Student: What is the target, and where does the binder sit on it?

Tutor: It is an Hpt domain-containing protein from Ruficoccus. The binder, a nanobody, is modelled against a mostly helical surface that mixes hydrophobic and charged side chains.

Student: The target sequence is: MSDQLIAQESALFSLSPELELLDQEQIDLLTEASESDPAFMREIVDTFRGESGSKLEQIATSAAAHDPSALRPGIHFIAGSAANTGLLRLSELCRRIEEQIDGGVFTAYDAVPALVRFEHDRALEAIERKIG

The starting nanobody is: QVQLQESGGGLVQAGGSLRLSCAASGSRFILYSMGWYRQAPGKEREQVAGITILGKTNYADSVKGRFTISRDNDTVYLQMNSLKPEDTAVYYCAATLLGGFDEDDEDYYWGQGTQVTVSS

The two are predicted to dock like this:
Amino acid sequence: MSDQLIAQESALFSLSPELELLDQEQIDLLTEASESDPAFMREIVDTFRGESGSKLEQIATSAAAHDPSALRPGIHFIAGSAANTGLLRLSELCRRIEEQIDGGVFTAYDAVPALVRFEHDRALEAIERKIG
Amino acid sequence: QVQLQESGGGLVQAGGSLRLSCAASGSRFILYSMGWYRQAPGKEREQVAGITILGKTNYADSVKGRFTISRDNDTVYLQMNSLKPEDTAVYYCAATLLGGFDEDDEDYYWGQGTQVTVSS
């Protein structure tokens, strides 16, 4: 996905190029919780990876069909689960997509699968480096 | 497969207490936000209390100071004190994987419900 295309598609959802990938405050809380359960953070990240990967496939199919009712549940899941996992930018992207679907004037179907996958993949890369 | 089973409902006089429990099975529930909802006859289902994966709690204004949500590994509890006739409802346990309690209930797993009846 080219840098120019990423910037164009991010602008469709008013996603600031300066918004951070990770929510450091949330990650600090998860890290603190992991002190009493060392597997906790790894399990959250692994569970998010598995569940979100399934949703990306559903999102691609629903977006290709231009079906907002089928698209919204996968977007909604990633928005909430990314926020709880500390994936700030991915969560914000999905929240903004969801808001446009709910606004009833959504036409940006073709941009959604590639942009969400791009932000998803780099969110996971960033969190994996952080917990390393 | 996630399954939720409520218990602890019943008939109680106003001013009394009940403790609801929700046993969860089929997954590792430390990864789930858990909550309690209720539905009175003729009313829409409403959130009563929630507890996140990090243990942060929230409550509906109508129950603050009277109800307490808590959890251990795969069980969530609702201690209900100072019960009022207006608390009469079917109470449902809910769980959502990695979710928050300001989300739509489309992504929730639900229990079957337990009846709470508060007589005046």

Tutor: Numbering runs sequentially along each chain, without an antibody scheme. Every structure and binding outcome here comes from computation rather than measurement.

Student: Each variant builds on the incumbent, the best design so far. What about tyrosine in place of Leu97, in CDR3?

Tutor: It is predicted to diminish binding greatly. Leucine rests against the target's Thr47 and Glu51. The larger ring may not fit, but this variant cannot be placed reliably enough to tell.

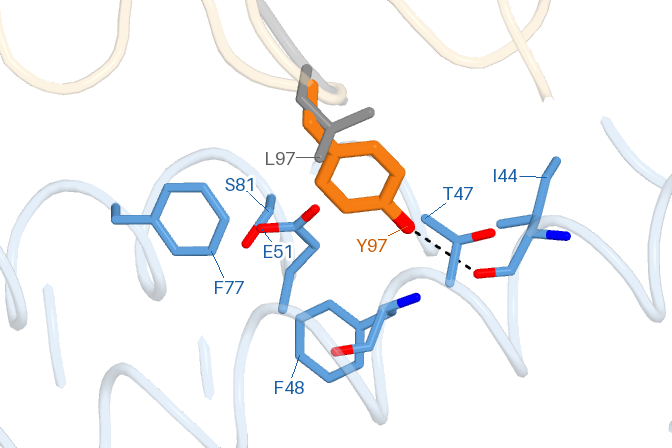
Tyrosine (orange) in place of Leu97 (gray), with target residues including Thr47, Glu51 and Phe77 in blue. Only one of the repeated predictions is pictured each time, with dashes for its possible hydrogen bonds; the discussion ignores those that don't recur across predictions.

Student: Arginine in place of Ile30, with leucine in place of Phe101?

Tutor: The pair is predicted to boost binding and becomes the incumbent. In CDR1, Arg30 keeps isoleucine's contact with the target's Phe40 and takes over salt bridges to Asp37 and Glu43 from the binder's Arg28, which now hydrogen-bonds to target Thr47. Neither residue at 101 makes lasting contact.

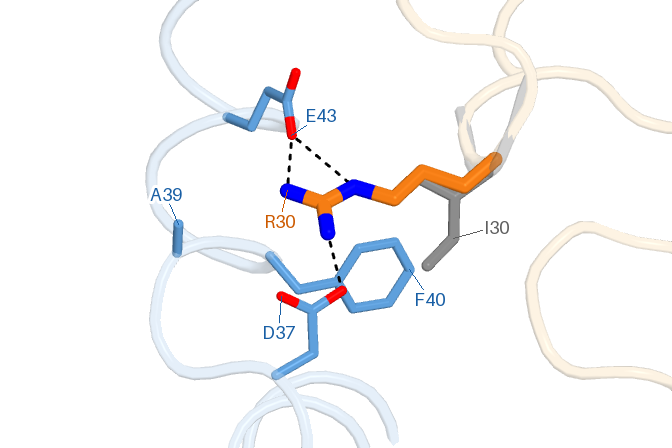
Arginine in place of Ile30, beside target Asp37, Phe40 and Glu43.

Student: Histidine in place of both Leu31 and Leu97?

Tutor: Predicted binding diminishes sharply. His31 hydrogen-bonds to the target's Glu43 but gives up Phe40 and Thr47, while His97 only grazes Glu51. These more polar rings probably cover the helix less well than leucines.

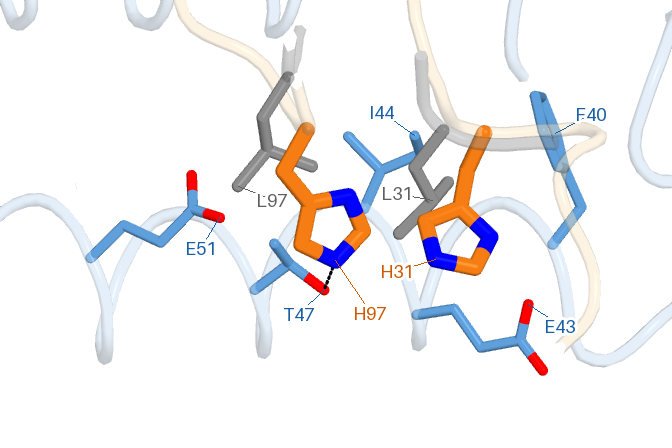
Histidines in place of Leu31 and Leu97, near target Phe40, Glu43, Thr47 and Glu51.

Student: Tryptophan in place of Ile53, and asparagine in place of Glu103?

Tutor: Together they are predicted to diminish binding. In CDR2, tryptophan retains the target's Phe40 and Ile44 and adds Leu30 and Asn84, but Asn103 loses glutamate's hydrogen bond to target His76. Either crowding or that lost bond could be responsible.

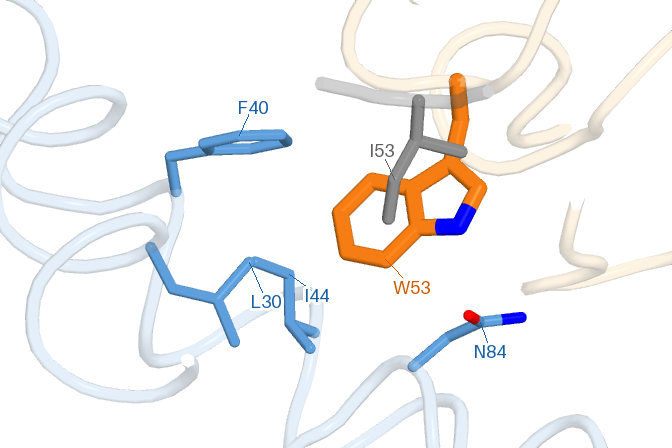
Tryptophan in place of Ile53, among target Leu30, Phe40, Ile44 and Asn84.

Student: What if isoleucine returns in place of Arg30?

Tutor: That is predicted to diminish binding. The binder's Arg28 reclaims the target's Asp37 and Glu43 but releases Thr47. This isolates arginine's benefit, perhaps because it lets both positions make polar contacts.

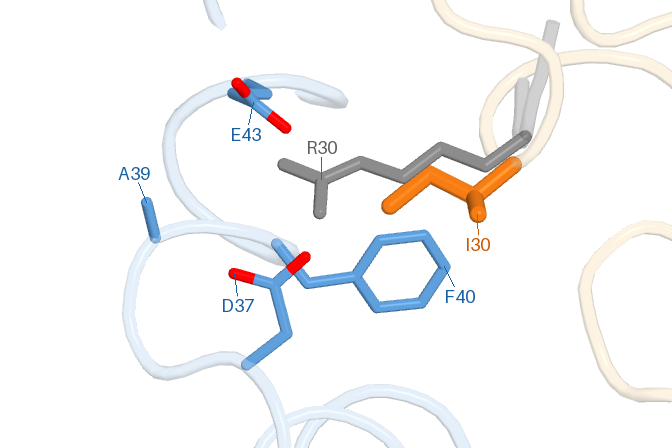
Isoleucine in place of Arg30, beside target Asp37, Phe40 and Glu43.

Student: Asparagine in place of Leu98, glutamine in place of Asp104 and histidine in place of Asp107?

Tutor: These CDR3 edits are predicted to diminish binding greatly. In the incumbent, Leu98 lies against the target's Phe48 and Ser81, Asp104 pairs with Arg72, and Asp107 brushes Phe77. Losing hydrophobic contact and charge may matter, but the variant's placement is too uncertain to say.

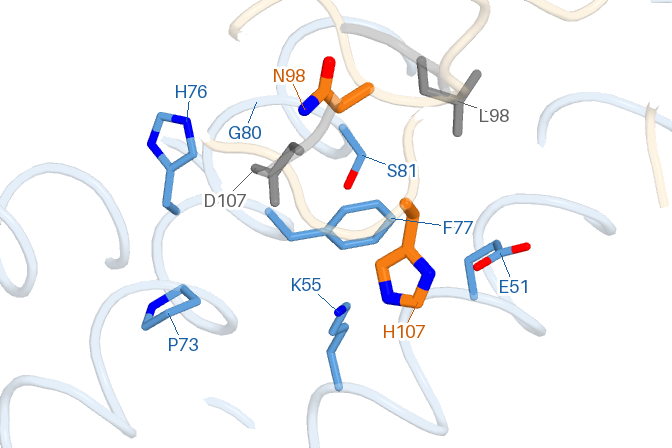
Asparagine in place of Leu98 and histidine in place of Asp107, near target Lys55, Phe77 and Ser81.

Student: Tyrosine in place of Arg30, plus aspartate in place of Leu98?

Tutor: Modelled binding diminishes steeply, and the nanobody shifts. Tyrosine touches the target's Phe40, Glu43 and Ile44 but cannot form arginine's salt bridges. Asp98 leaves target Phe48 and scarcely reaches His76.

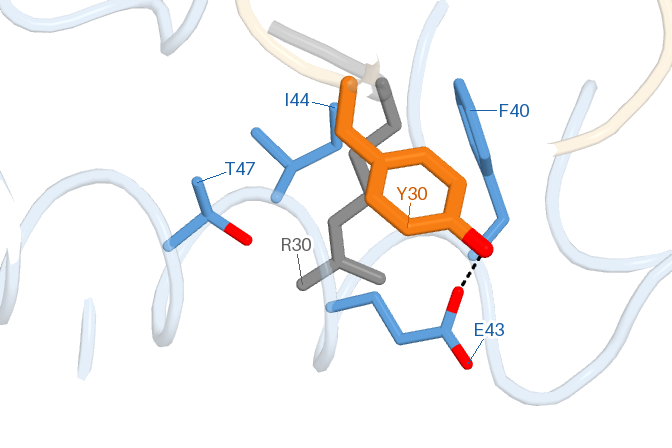
Tyrosine in place of Arg30 near target Phe40, Glu43 and Ile44, with the old binder laid onto the new pose.

Student: Valine in place of Leu31, and aspartate in place of Leu97?

Tutor: This is predicted to diminish binding severely. Valine preserves leucine's contacts, whereas Asp97 leaves the target's Thr47 and puts a negative charge beside Glu51. Repulsion is plausible, although the edits are not separated, and bonds to target Thr47, Arg72 and Asn84 also disappear elsewhere.

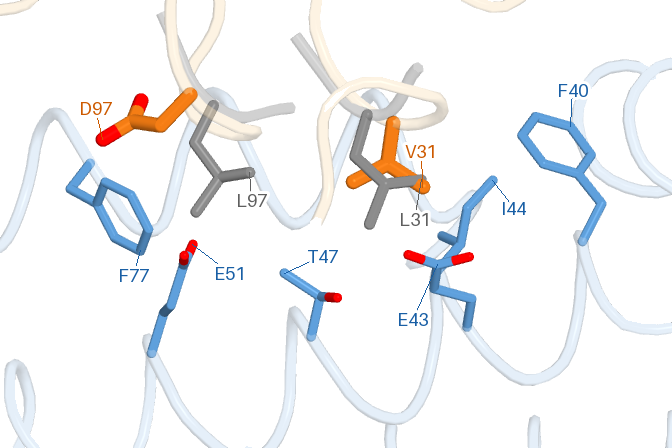
Valine in place of Leu31 and aspartate in place of Leu97, near target Phe40, Thr47, Glu51 and Phe77.

Student: Isoleucine in place of Arg30, with phenylalanine in place of both Leu98 and Tyr108?

Tutor: Predicted binding diminishes greatly, more than with Ile30 alone. Arg30's salt bridges go, while Phe98 keeps leucine's contacts and adds the target's Ile44 and Thr47. Binder position 108 has no stable contact either way, so the contacts leave the extra loss unexplained.

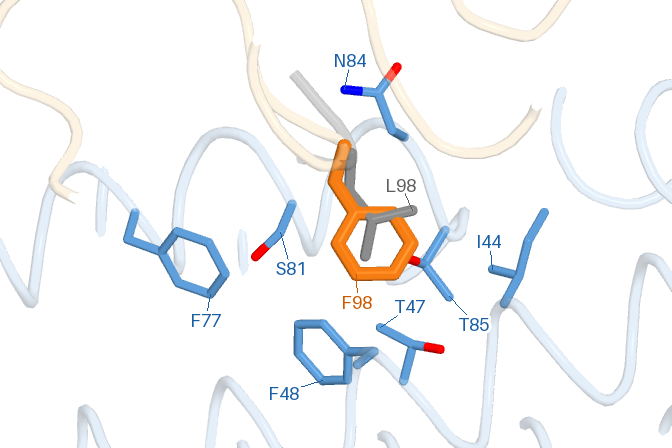
Phenylalanine in place of Leu98, among target Ile44, Thr47, Phe48 and Ser81.

Student: Isoleucine in place of Arg30, with histidine in place of Asp107?

Tutor: The variant is predicted to diminish binding, as Ile30 alone does. His107 loses only a faint touch on the target's Phe77, so removing arginine may be explanation enough.

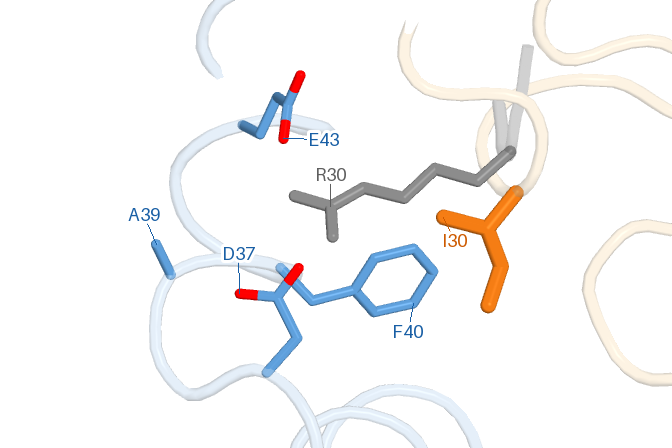
Isoleucine in place of Arg30, with target Asp37, Ala39, Phe40 and Glu43.

Student: Asparagine in place of Ser33, aspartate in place of Thr52 and isoleucine in place of Tyr108?

Tutor: They are predicted to boost binding, and all three join the incumbent. The contacts do not show why. None of the old residues steadily touches the target, and among the new ones only Asn33 skims its Asn84. The binder's Gly99 even loses a backbone hydrogen bond to that residue.

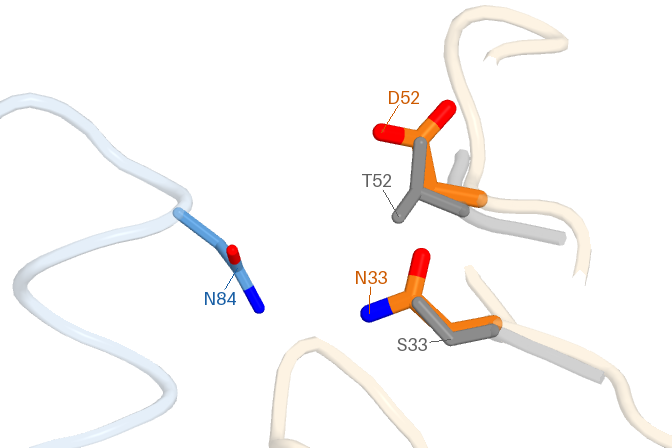
Asparagine in place of Ser33 and aspartate in place of Thr52, with target Asn84.

Student: Leucine in place of Gly99?

Tutor: It is predicted to diminish binding. Glycine lightly touches the target's Ser81 and Asn84, while leucine presses against Phe77, Gly80 and Ser81. Despite that added contact, the loop may need glycine's small size or flexibility.

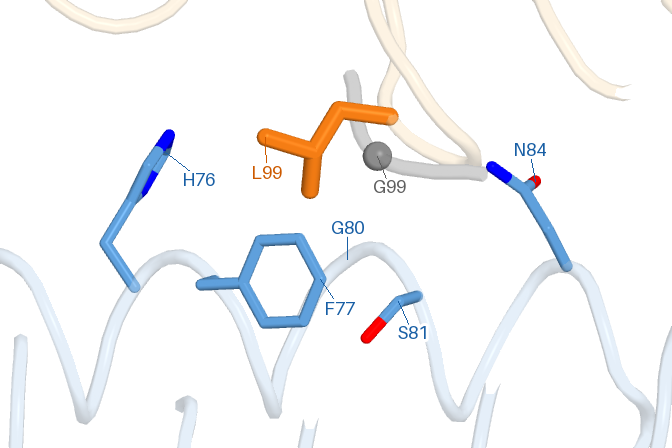
Leucine in place of Gly99, against target Phe77, Gly80 and Ser81.

Student: Phenylalanine in place of Leu54, in CDR2?

Tutor: This single edit is predicted to diminish binding greatly. Leucine covers the target's Leu29 and Leu30; the ring keeps Leu30 but trades Leu29 for Ala33. Both side chains are hydrophobic, so shape probably decides it.

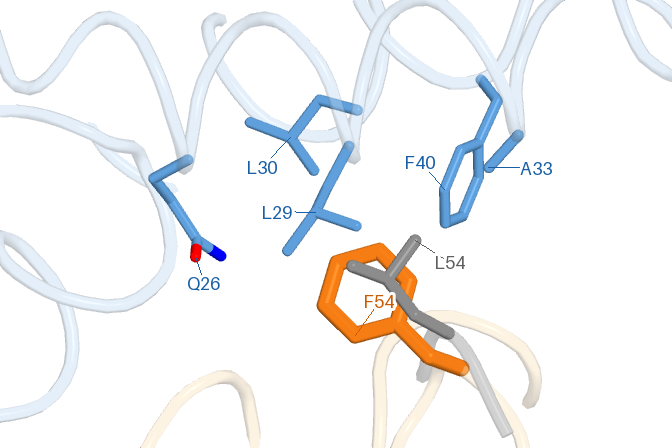
Phenylalanine in place of Leu54, near target Leu29, Leu30 and Ala33.

Student: Aspartate in place of Leu98, by itself?

Tutor: Predicted binding is essentially unchanged, and the incumbent stays. The nanobody shifts, and position 98 exchanges the target's Thr47, Phe48 and Asn84 for a salt bridge to Arg95. CDR1 loses its bridge to target Asp37 but gains hydrogen bonds to Glu51, so the changes may offset each other.

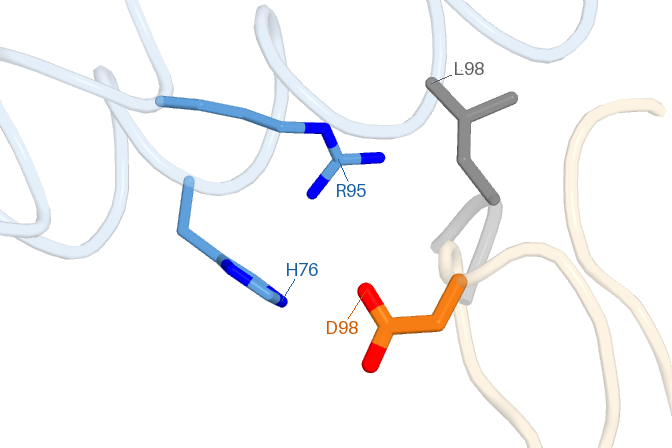
Aspartate in place of Leu98 near target His76 and Arg95, with the old binder laid onto the new pose.

Student: Aspartate in place of Gly100?

Tutor: This edit is predicted to boost binding and is carried forward. Glycine hardly touches the target's Asn84, whereas aspartate forms a salt bridge with Arg95. It apparently adds a complementary charge without sacrificing contacts elsewhere.

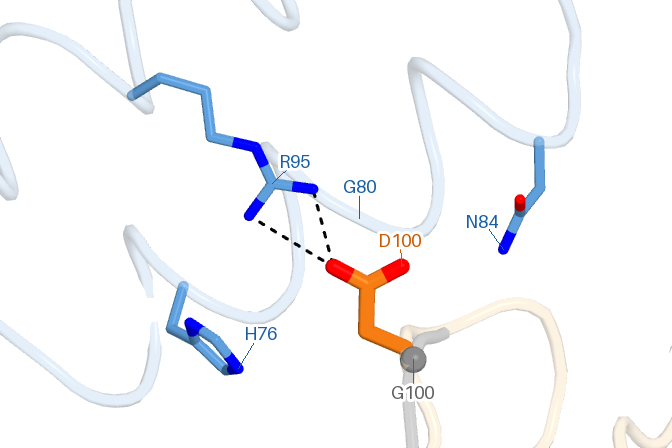
Aspartate in place of Gly100, near target His76, Asn84 and Arg95.

Student: Proline in place of Arg28, glutamine in place of Leu31 and tryptophan in place of Leu98?

Tutor: Computed binding diminishes sharply. The nanobody moves: Pro28 touches the target's Thr47 without arginine's hydrogen bond, Gln31 leaves Phe40, and Trp98 abandons Phe48 for His76, Ala79 and Arg95. The binder's Ile53 also loses target Phe40 and Ile44, suggesting widely disturbed hydrophobic packing.

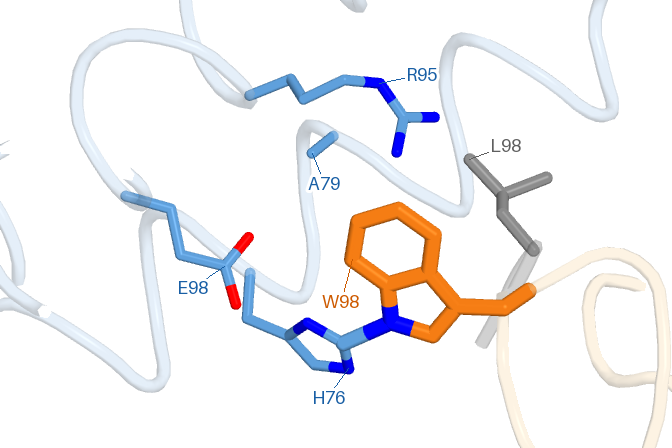
Tryptophan in place of Leu98 near target His76, Ala79 and Arg95, with the old binder laid onto the new pose.

Student: And threonine back in place of Asp52?

Tutor: Predicted binding holds level, so the incumbent keeps aspartate. Neither residue steadily contacts the target, although the binder's Leu31 now also reaches target Ile44. Asp52 therefore seems unnecessary for the earlier three-edit gain.

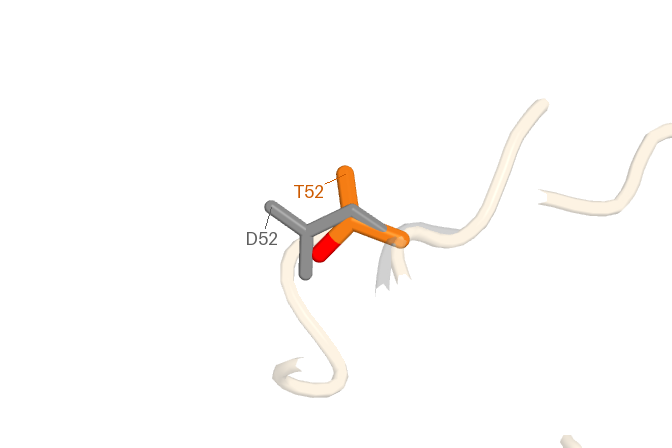
Threonine in place of Asp52, with no target residue close enough to draw.

Student: Which design is best overall?

Tutor: The incumbent carrying Arg30, Asn33, Asp52, Asp100, Leu101 and Ile108. Together these edits are predicted to boost binding greatly over the start, with a confidently modelled interface.

Its sequence is: QVQLQESGGGLVQAGGSLRLSCAASGSRFRLYNMGWYRQAPGKEREQVAGIDILGKTNYADSVKGRFTISRDNDTVYLQMNSLKPEDTAVYYCAATLLGDLDEDDEDIYWGQGTQVTVSS

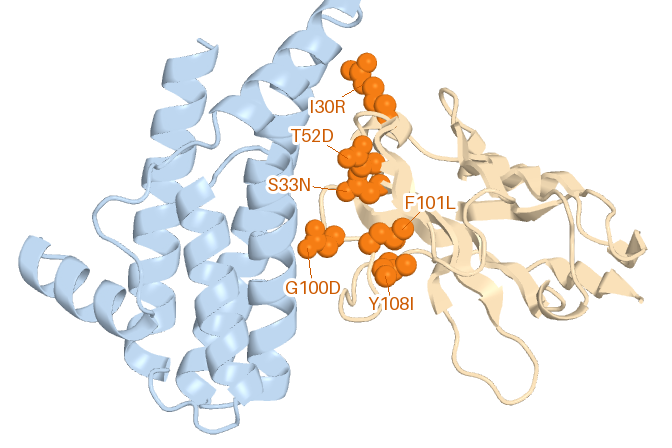
The final complex, with the target pale blue, the binder pale orange and side chains that differ from the start as orange spheres.

Student: What does this target want from a binder?

Tutor: The predictions favor aliphatic side chains on its helices: the binder's Leu31 and Ile53 around target Phe40, Leu54 on Leu29 and Leu30, Leu97 on Thr47 and Glu51, and Leu98 on Thr47 and Phe48.

They also favor complementary charges around that core. The best supported are the binder's Arg30, facing target Asp37 and Glu43, and Asp100, facing target Arg95. In the final model, the binder's Asp104 and Asp107 also pair with target Arg72 and Lys55.

They disfavor phenylalanine at binder position 54, tyrosine at 97 and leucine in place of Gly99. Polar replacements at 31 and 97 and aromatic ones at 98 also fare poorly, though they appear only alongside other edits. Aspartate alone at 98 is tolerated in a shifted pose, without gain. Overall, the predictions favor keeping the aliphatic core and adding matched charges at its edges over adding bulk.